Engineer: The target is a bacterial xylose isomerase-like TIM barrel domain-containing protein: MKIGMITDSLGNLSFEEMLRASAEFGLETLEFACGNWSSAPHINLAAMLDSAAARSEFVAKVQDHGLTIAALNCSGNPLHPGSQGKKHHQVTQDTIRLASLMGIDRVVMMSGLPGGPGDANPNWIITDWPPECADIQRYQWDDCIIPYWRDLVKFSNNLGISKLCLELHGHQAVYNVHTLFRLRDAVGETVGANYDPSHPMWMGADPIAAVRKLGSAIYYVHAKDTRVEPIPAGIDGTLDARAPNHYAERAWNYITLGYGHGELWWRQFCTALEQVGYDDVLSIEHEDMILSPMEGMRKSVALLRNVAINLA

The starting minibinder has 66 residues: MTRLQELFDLSDEDARWVPMIFAKAKGFSLLEADLDDPENVRAVRKMVEYTRENGLTFGIVYRMYR

The two are predicted to dock like this:
Amino acid sequence: MKIGMITDSLGNLSFEEMLRASAEFGLETLEFACGNWSSAPHINLAAMLDSAAARSEFVAKVQDHGLTIAALNCSGNPLHPGSQGKKHHQVTQDTIRLASLMGIDRVVMMSGLPGGPGDANPNWIITDWPPECADIQRYQWDDCIIPYWRDLVKFSNNLGISKLCLELHGHQAVYNVHTLFRLRDAVGETVGANYDPSHPMWMGADPIAAVRKLGSAIYYVHAKDTRVEPIPAGIDGTLDARAPNHYAERAWNYITLGYGHGELWWRQFCTALEQVGYDDVLSIEHEDMILSPMEGMRKSVALLRNVAINLA
Amino acid sequence: MTRLQELFDLSDEDARWVPMIFAKAKGFSLLEADLDDPENVRAVRKMVEYTRENGLTFGIVYRMYR
């Protein structure tokens, strides 16, 4: 397994500072976010599309630090019913174009989430009740999600990009194993998972069992941890819309690797990944209200060095 | 020095944090041309003033926005 990072984890550093820190941590590979919900701190999507020299210079600088490029990222909501959806769709297509031009075979993203009929905002339907939930879900899947993804898969395949890695994430149409397979059944194997265990951890799933079920559908992995807080989650459950600055009261928090789940859990997770044939990047995504980016990254890399499986 | 740095008197590091906060809060990447829209300038000013008035760092404010 390779240890990598989405560079937004060090988005407060310049490109050169980020590359030096990555080399000092001993990272092997990087994931670059190109827009949408990212500021794209280390890559300029428009400039990279317009100039072969810019692409070659970018790759050379990354390689000069002993690093490779594992994927591009365009996580967003291209199905948003407002103008944001069109903007996010444009960045999604442009990121896939850039991946093709650079010979990068994976693009990390999210499924998106439409509204119901006539809605101005996305609508995350996760219950069968009230009675309109079934009709809204049917509209979303039949009229929005499947048609969009059929077209995007065709576009991606025509550019030679055969791995669109959907993060199973909250407030998305594809948020668990079942919904990923629903989309794959409709649009094919160009769609696979970016498996980030931090999201199923708060949703009450077992990520280790989920890895075994996903099997060869795992195209990419985000290494990110969640702590479910026993007392508040034991009182109210894990459905919690409070902002992250309420970390002392929330039912769950994103946290630096090892502060939610110990080394034994991460060993079991890596074992499950190896058993299904995933021997690729563990891309660290650092989001923590307490640990700084540099300390969080240092500790996350140290944990992954102890648990990552290398069969060489 | 970027246009963002000059408009809001930001250090090099803070100028990198502000777009990260903006992307989380508004859902798109802040480009130099987006600073021509007074609504975007107002959104950035609000977050900069909030950060300074409460004695916070932009890194902490970024972590509050998700």
């Amino acid at each position: 397994m390779k240890i990598g990072m989405i560079t937004d984890s060090l988005g407060n550093l310049s490109f050169e500072e980020m590359l030096r820190a990555s080399a000092e941590f001993g990272l092997e590979t990087l994931e670059f976010a190109c827009g949408n919900w990212s500021s794209a701190p280390h890559i300029n999507l428009a400039a990279m599309l317009d100039s072969a020299a810019a692409r070659s210079e970018f790759v050379a600088k990354v390689q000069d630090h002993g690093l490779t490029i594992a994927a591009l990222n365009c996580s967003g909501n291209p199905l948003h019913p407002g103008s944001q959806g069109k903007k996010h769709h444009q960045v999604t297509q442009d990121t896939i174009r850039l991946a093709s031009l650079m010979g990068i075979d994976r693009v990390v993203m999210m499924s998106g989430l439409p509204g119901g009929p006539g809605d101005a905002n996305p609508n995350w339907i996760i219950t069968d009740w009230p009675p309109e939930c079934a009709d809204i879900q049917r509209y979303q899947w039949d009229d929005c999600i499947i048609p969009y993804w059929r077209d995007l898969v065709k576009f991606s395949n025509n550019l030679g990009i055969s791995k669109l890695c959907l993060e199973l994430h909250g407030h998305q149409a594809v948020y668990n194993v079942h919904t990923l397979f629903r989309l794959r059944d409709a649009v094919g194997e160009t769609v696979g998972a970016n498996y980030d265990p931090s999201h199923p951890m708060w949703m009450g799933a077992d990520p280790i069992a989920a890895v075994r079920k996903l099997g060869s559908a795992i195209y990419y992995v985000h290494a990110k941890d969640t702590r479910v807080e026993p007392i508040p989650a034991g009182i109210d459950g894990t459905l919690d819309a409070r902002a992250p600055n309420h970390y002392a009261e929330r039912a769950w928090n994103y946290i630096t690797l090892g502060y939610g789940h110990g080394e034994l859990w991460w060993r079991q997770f890596c074992t499950a990944l190896e058993q299904v044939g995933y021997d690729d990047v563990l891309s660290i995504e650092h989001e923590d209200m307490i640990l700084s980016p540099m300390e969080g990254m240092r500790k996350s890399v140290a944990l992954l060095r102890n648990v990552a499986i290398n069969l060489a | 020095m970027t246009r963002l740095q000059e408009l809001f008197d930001l250090s090099d590091e803070d100028a990198r944090w502000v777009p990260m906060i903006f992307a989380k809060a508004k859902g798109f990447s802040l480009l130099e041309a987006d600073l021509d829209d007074p609504e975007n300038v107002r959104a950035v000013r609000k977050m900069v003033e909030y950060t300074r008035e409460n004695g916070l760092t932009f890194g902490i404010v970024y972590r509050m926005y998700r």

Which site are we looking at?

Analyst: A patch made mostly of target loops, including Gly11 to Ser14, Asn36 to Ala40, Pro244 to Asn245 and His286 to Ser292. All structures and mutation effects here are computed predictions rather than measurements. The starting binder has no reliable placement.

Engineer: Does Pro19→Lys compromise recognition of the target?

Analyst: No, predicted recognition improves greatly, and this mutant becomes the parent. Lys19 only grazes target Ser39, so the likelier explanation is that removing proline restores backbone hydrogen bonding in the binder's second helix.

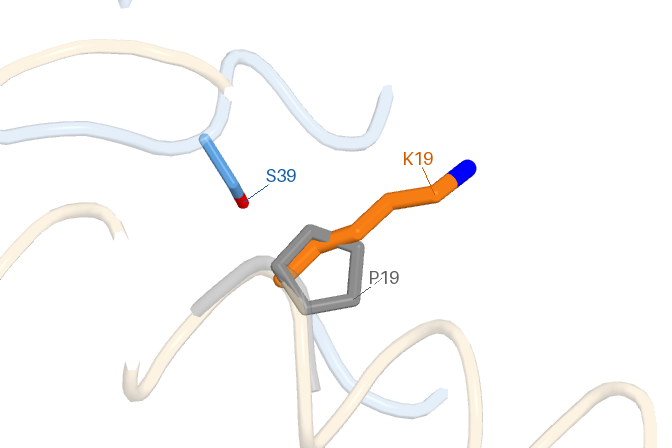
Pro19→Lys near target Ser39, with the old side chain gray, the new one orange and target residues blue. In every panel, a dashed line is a polar contact in that particular model; the text counts only contacts that most of the models share.

Engineer: Does Arg16→Glu/Phe28→Asp/Arg63→Lys reduce binding?

Analyst: Yes, predicted binding drops sharply, leaving no dependable pose. In the parent, Arg16 forms a salt bridge with target Glu17 and hydrogen-bonds to the target's Asn12 backbone, Phe28 brushes target Asn36, and Arg63 rests on target Met289. Glutamate facing Glu17 could repel, but no mutation is isolated.

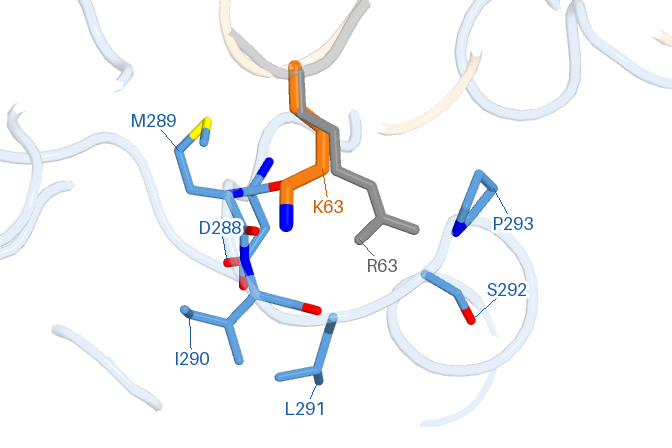
Arg63→Lys overlaid on the parent's pose, near target Asp288 to Pro293.

Engineer: Is Ala23→Leu/Gly27→Ile/Arg66→Lys bad news for binding?

Analyst: Yes, modelled binding suffers badly and the placement becomes uncertain. The parent's Ala23 sits against target Ser38 and Ser39, its Gly27 backbone hydrogen-bonds to target His88, and Arg66 pairs with target Glu287. Lysine keeps the charge, so added bulk at 23 or 27 is a plausible cause.

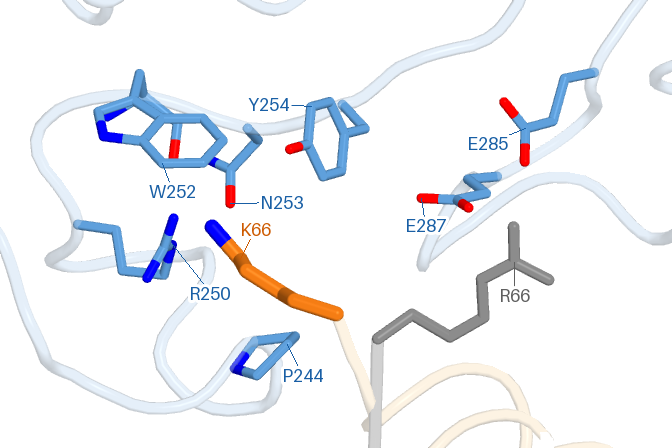
Arg66→Lys overlaid on the parent's pose, near target Pro244, Tyr254 and Glu287.

Engineer: What does Met20→Asn/Ala23→Gly/Arg63→Pro do to the strength of the complex?

Analyst: It is predicted to weaken it severely, with no settled pose. The mutations remove the methionine lying on target Gly11, the methyl against target Ser38 and Ser39, and the arginine on target Met289. Glycine and proline may also destabilize their helices.

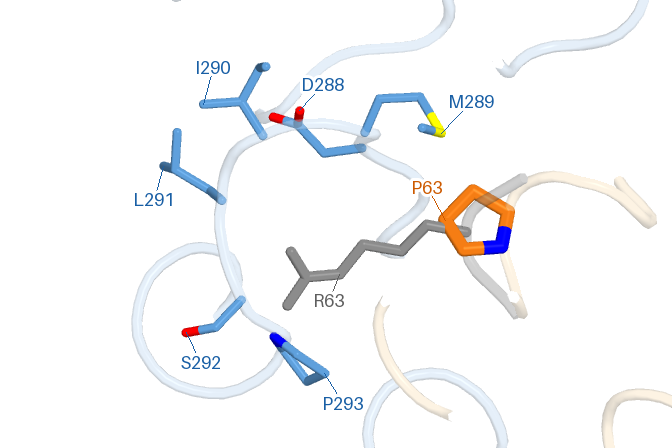
Arg63→Pro overlaid on the parent's pose, near target Asp288 to Pro293.

Engineer: Would Glu13→Pro/Ala23→Val/Ser29→Asp hurt how this binder sticks?

Analyst: Yes, it's predicted to hurt a lot, and docking becomes unreliable. In the parent, Glu13 hydrogen-bonds to target Asn12, and loop residue Ser29 to the target's Ser38 backbone. Both side chains go while position 23 grows, so the cause is unresolved.

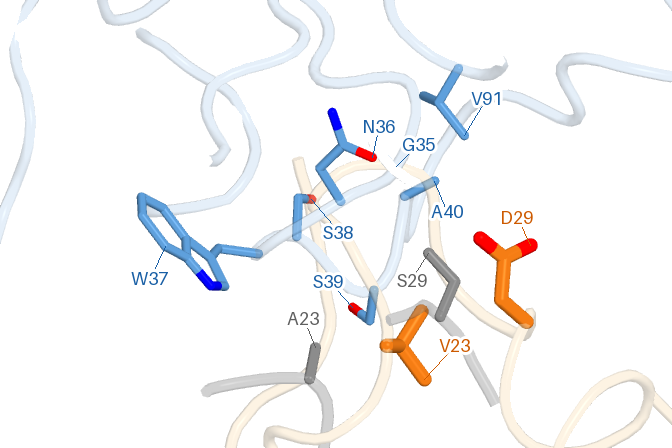
Ser29→Asp and Ala23→Val overlaid on the parent's pose, near target Gly35 to Ala40.

Engineer: Could Glu13→Ala weaken the interaction?

Analyst: Yes, the model indicates it does. Glu13, in the second helix, leans on and hydrogen-bonds to target Asn12, whereas alanine keeps no consistent contact. Alanine suits helices, so the missing side-chain interaction probably explains the loss.

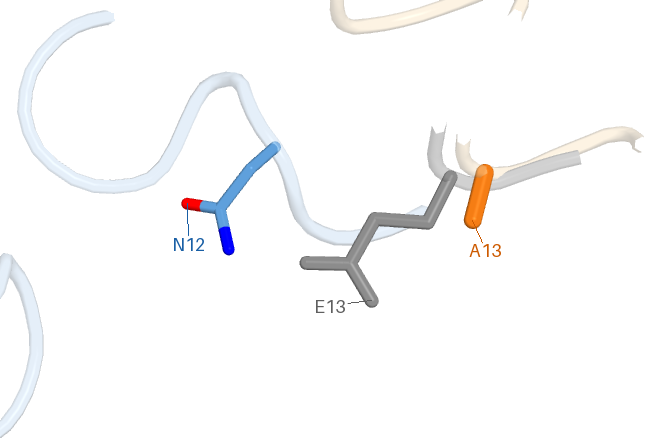
Glu13→Ala beside target Asn12.

Engineer: Does Ala23→Met compromise recognition?

Analyst: Yes, predicted recognition is severely compromised. Alanine fits against target Ser38 and Ser39, but with methionine no trustworthy pose emerges. The helix seems to approach that loop too closely for a long side chain.

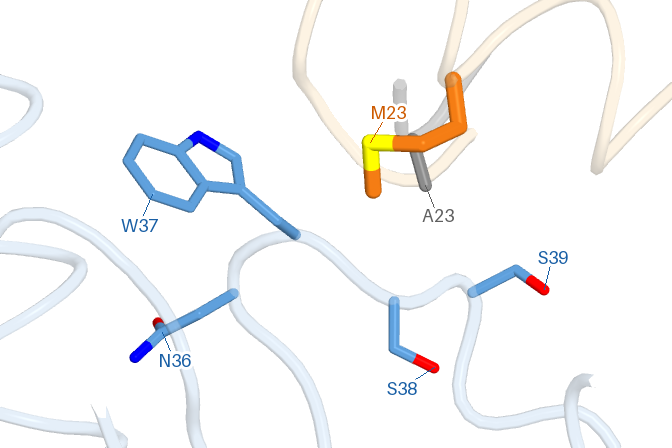
Ala23→Met beside target Asn36 to Ser39.

Engineer: Does Ser29→Lys/Met64→Leu/Arg66→Tyr reduce binding?

Analyst: No, it increases predicted binding, and all three mutations enter the parent. Lys29 gives up serine's hydrogen bond but reaches target Ala40 as well as Ser39. Leu64, in the fifth helix, keeps contact with target Asn245, adds a backbone hydrogen bond to it and touches target Met289. Tyr66 loses the salt bridge to target Glu287 but removes a positive charge near target Lys224. Binder Tyr65 also meets Asn245, while Arg63 eases off Met289. No single mutation can take the credit.

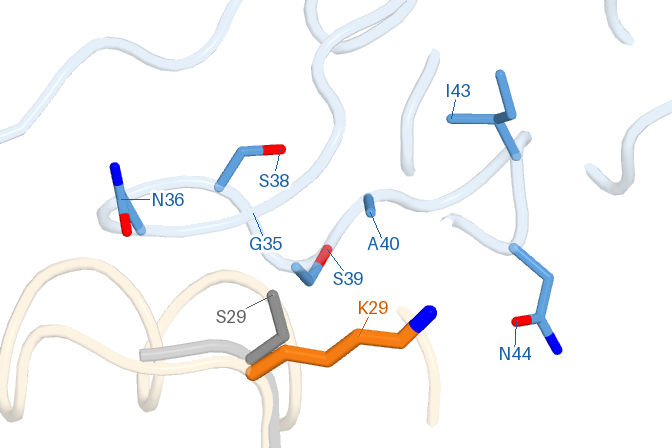
Ser29→Lys near target Ser38, Ser39, Ala40 and Ile43.

Engineer: Is Glu13→Pro alone bad news for binding?

Analyst: Yes, computed binding suffers greatly. Proline only skims target Asn12 and loses the hydrogen bond, as alanine does, and it may also disturb the helix. A new salt bridge between binder Lys24 and target Glu287 doesn't compensate.

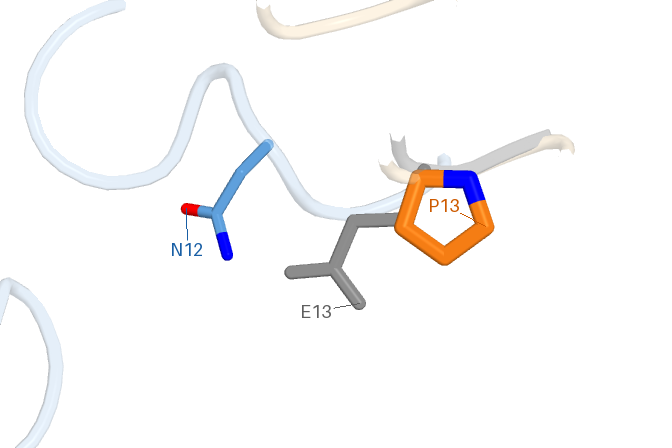
Glu13→Pro beside target Asn12.

Engineer: What does Glu13→Ile/Met20→Ile/Lys29→Arg do to the complex?

Analyst: It weakens it greatly in the prediction, leaving the pose undetermined. Isoleucine cannot replace glutamate's hydrogen bond to target Asn12, which fits the earlier mutants. A branched residue on target Gly11, or arginine against target Ser39 and Ala40, might add to the loss.

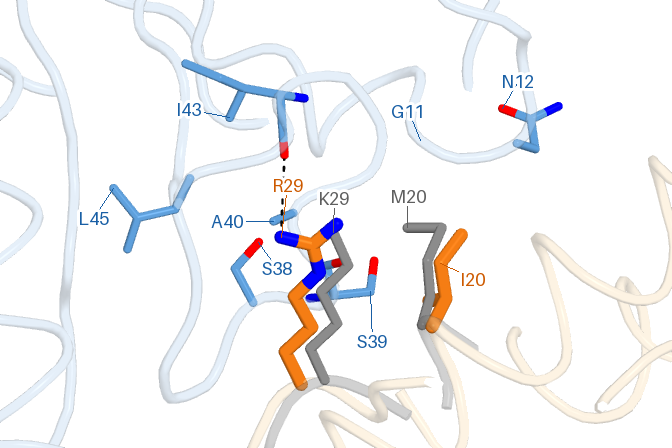
Lys29→Arg and Met20→Ile overlaid on the parent's pose, near target Gly11, Asn12 and Ser38 to Ala40.

Engineer: Would Phe28→Trp hurt how the binder sticks?

Analyst: Yes, it's predicted to hurt considerably. The parent's Phe28 makes a backbone hydrogen bond with target Asn36, whereas tryptophan merely brushes target Asn36 and Lys87. Binder Lys29 also leaves target Ala40, suggesting the larger ring shifts the loop. New links from binder Lys24 and Arg63 to target Glu287 and Asp288, respectively, don't rescue it.

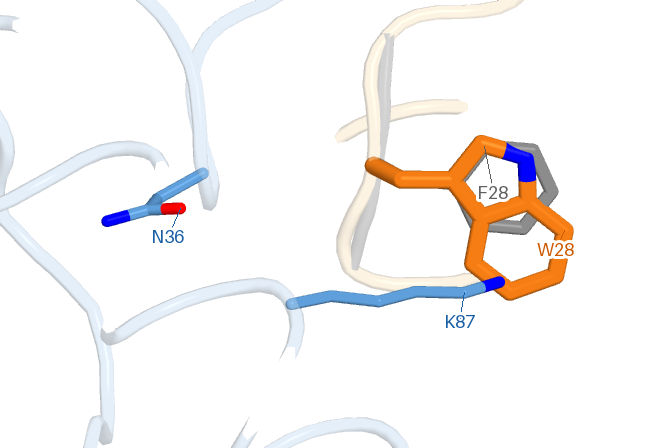
Phe28→Trp beside target Asn36 and Lys87.

Engineer: Could Arg63→Asp weaken the interaction?

Analyst: Yes, a large weakening is expected. Arg63 only lightly touches the target's stretch from Asp288 to Pro293. Aspartate does rest on Met289 there, but binder Phe28 loses its bond to target Asn36. Negative charge near target Glu287 and Asp288 may be unwelcome.

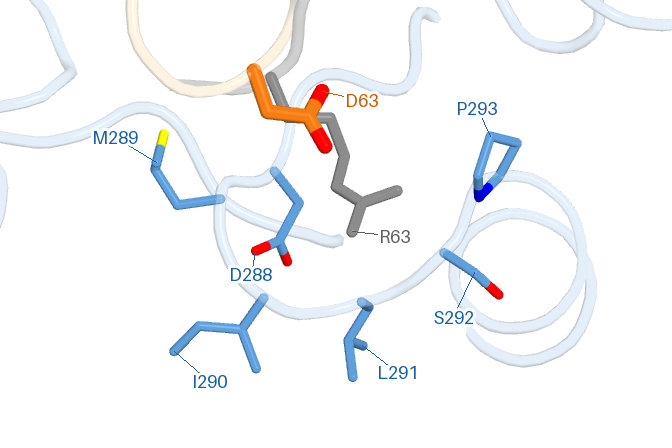
Arg63→Asp beside target Asp288 to Pro293.

Engineer: Does Phe28→Arg compromise recognition?

Analyst: Yes, predicted recognition falls steeply, with no reliable placement. The parent's bond to target Asn36 uses the backbone, so contacts alone don't explain this. Given the tryptophan result, phenylalanine's particular shape may hold the loop in position.

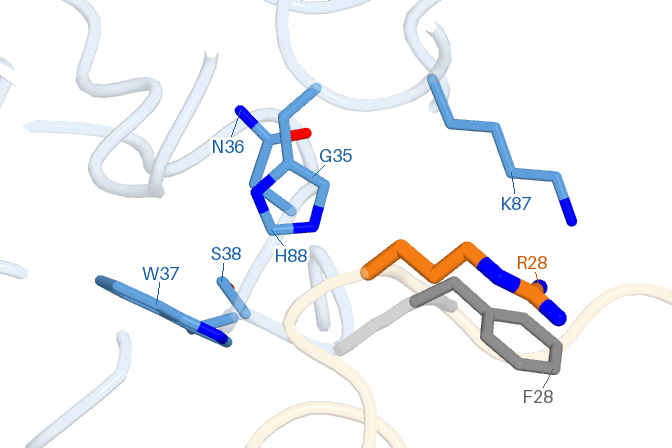
Phe28→Arg overlaid on the parent's pose, near target Asn36, Lys87 and His88.

Engineer: Does Ala23→Asp reduce binding?

Analyst: Yes, modelled binding falls sharply and no clear pose remains. Aspartate puts extra bulk and a charge where alanine meets target Ser38 and Ser39. As with methionine, space seems the likely limit.

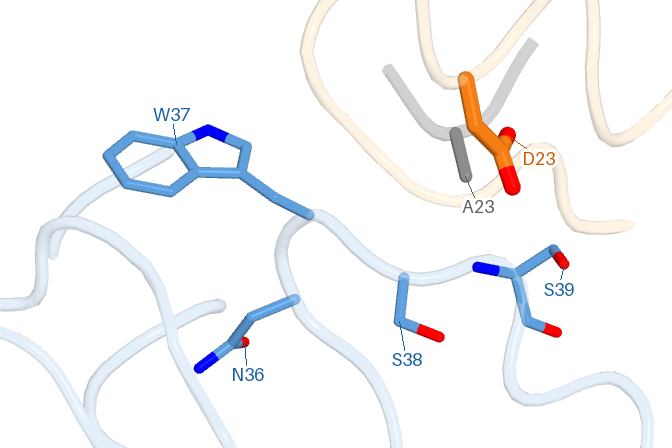
Ala23→Asp beside target Asn36 to Ser39.

Engineer: Is Lys29→Met bad news for binding?

Analyst: Yes, predicted binding suffers heavily and the pose becomes uncertain. Methionine could plausibly lie along target Ser39 and Ala40 as lysine does, but it lacks a polar tip. Since serine also supports a pose, hydrogen-bond donation may matter here.

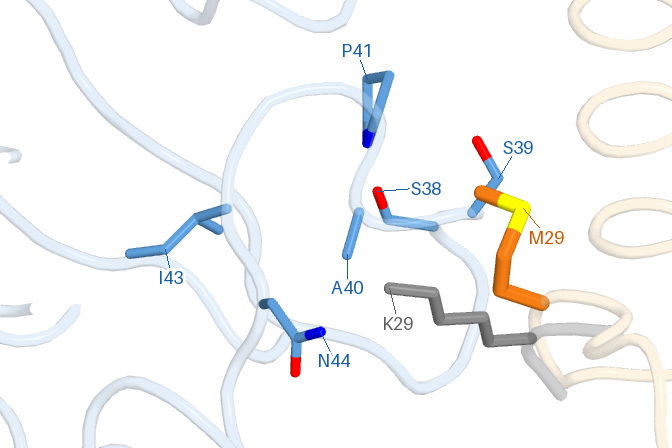
Lys29→Met overlaid on the parent's pose, near target Ser38 to Pro41 and Ile43.

Engineer: What does Lys26→Glu do to the strength of the complex?

Analyst: It strengthens it in the prediction, so the mutation stays. Both side chains, at the end of the second helix, only graze target Gln84. Elsewhere, binder Arg63 settles on target Met289 and hydrogen-bonds to its backbone, and binder Tyr66 settles on target Glu287. Binder Trp17 leaves target Pro293, and binder Phe28 and Leu64 lose their backbone hydrogen bonds to the target. These trades don't clearly explain the gain.

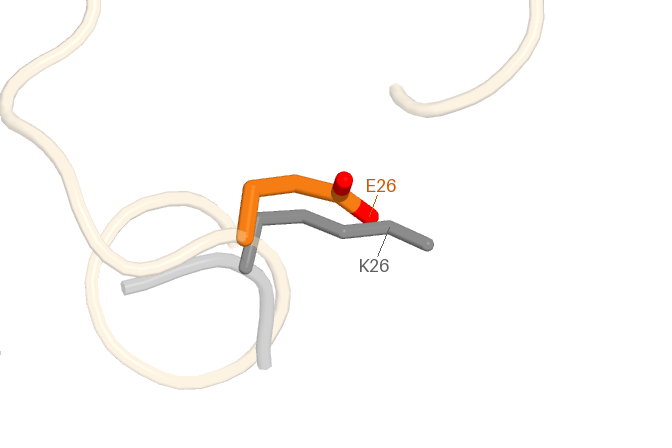
Lys26→Glu, with no target residue near enough to be drawn.

Engineer: Which design comes out best overall?

Analyst: The one carrying Pro19→Lys/Lys26→Glu/Ser29→Lys/Met64→Leu/Arg66→Tyr, which has a confidently modelled interface and far better predicted binding than the start: MTRLQELFDLSDEDARWVKMIFAKAEGFKLLEADLDDPENVRAVRKMVEYTRENGLTFGIVYRLYY

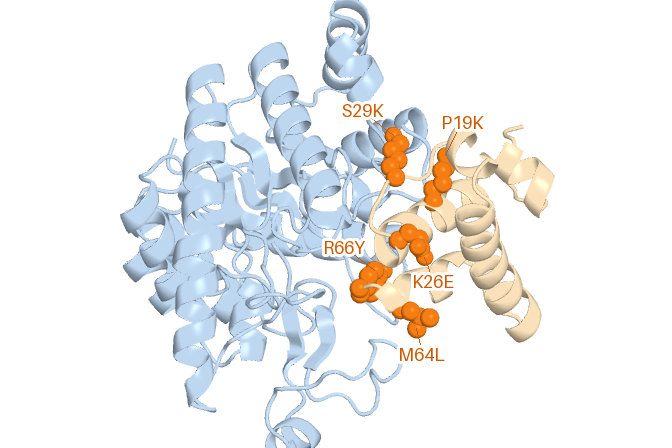
The final complex, with the target pale blue, the binder pale orange and side chains that differ from the start as orange spheres.

Engineer: So what does this target want from a binder?

Analyst: The predictions favor a proline-free second helix, with Glu13 hydrogen-bonding to target Asn12 and a small Ala23 against target Ser38 and Ser39. Arg16 pairs with target Glu17, Trp17 rests on target Asn12 and Met20 covers target Gly11, though none is tested alone.

In the following loop, Gly27 bonds to target His88, and the predictions favor phenylalanine at 28 and lysine at 29, which lies along target Ser39 and Ala40 and hydrogen-bonds to the target's Ile43 backbone. Just before that loop, glutamate does better than lysine at 26. At the binder's tail, Arg63 holds target Met289, Leu64 meets target Asn245, and Tyr66 covers target Glu287 to Met289.

The predictions disfavor bulk or charge at 23, alanine or proline at 13, tryptophan or arginine at 28, methionine at 29 and aspartate at 63.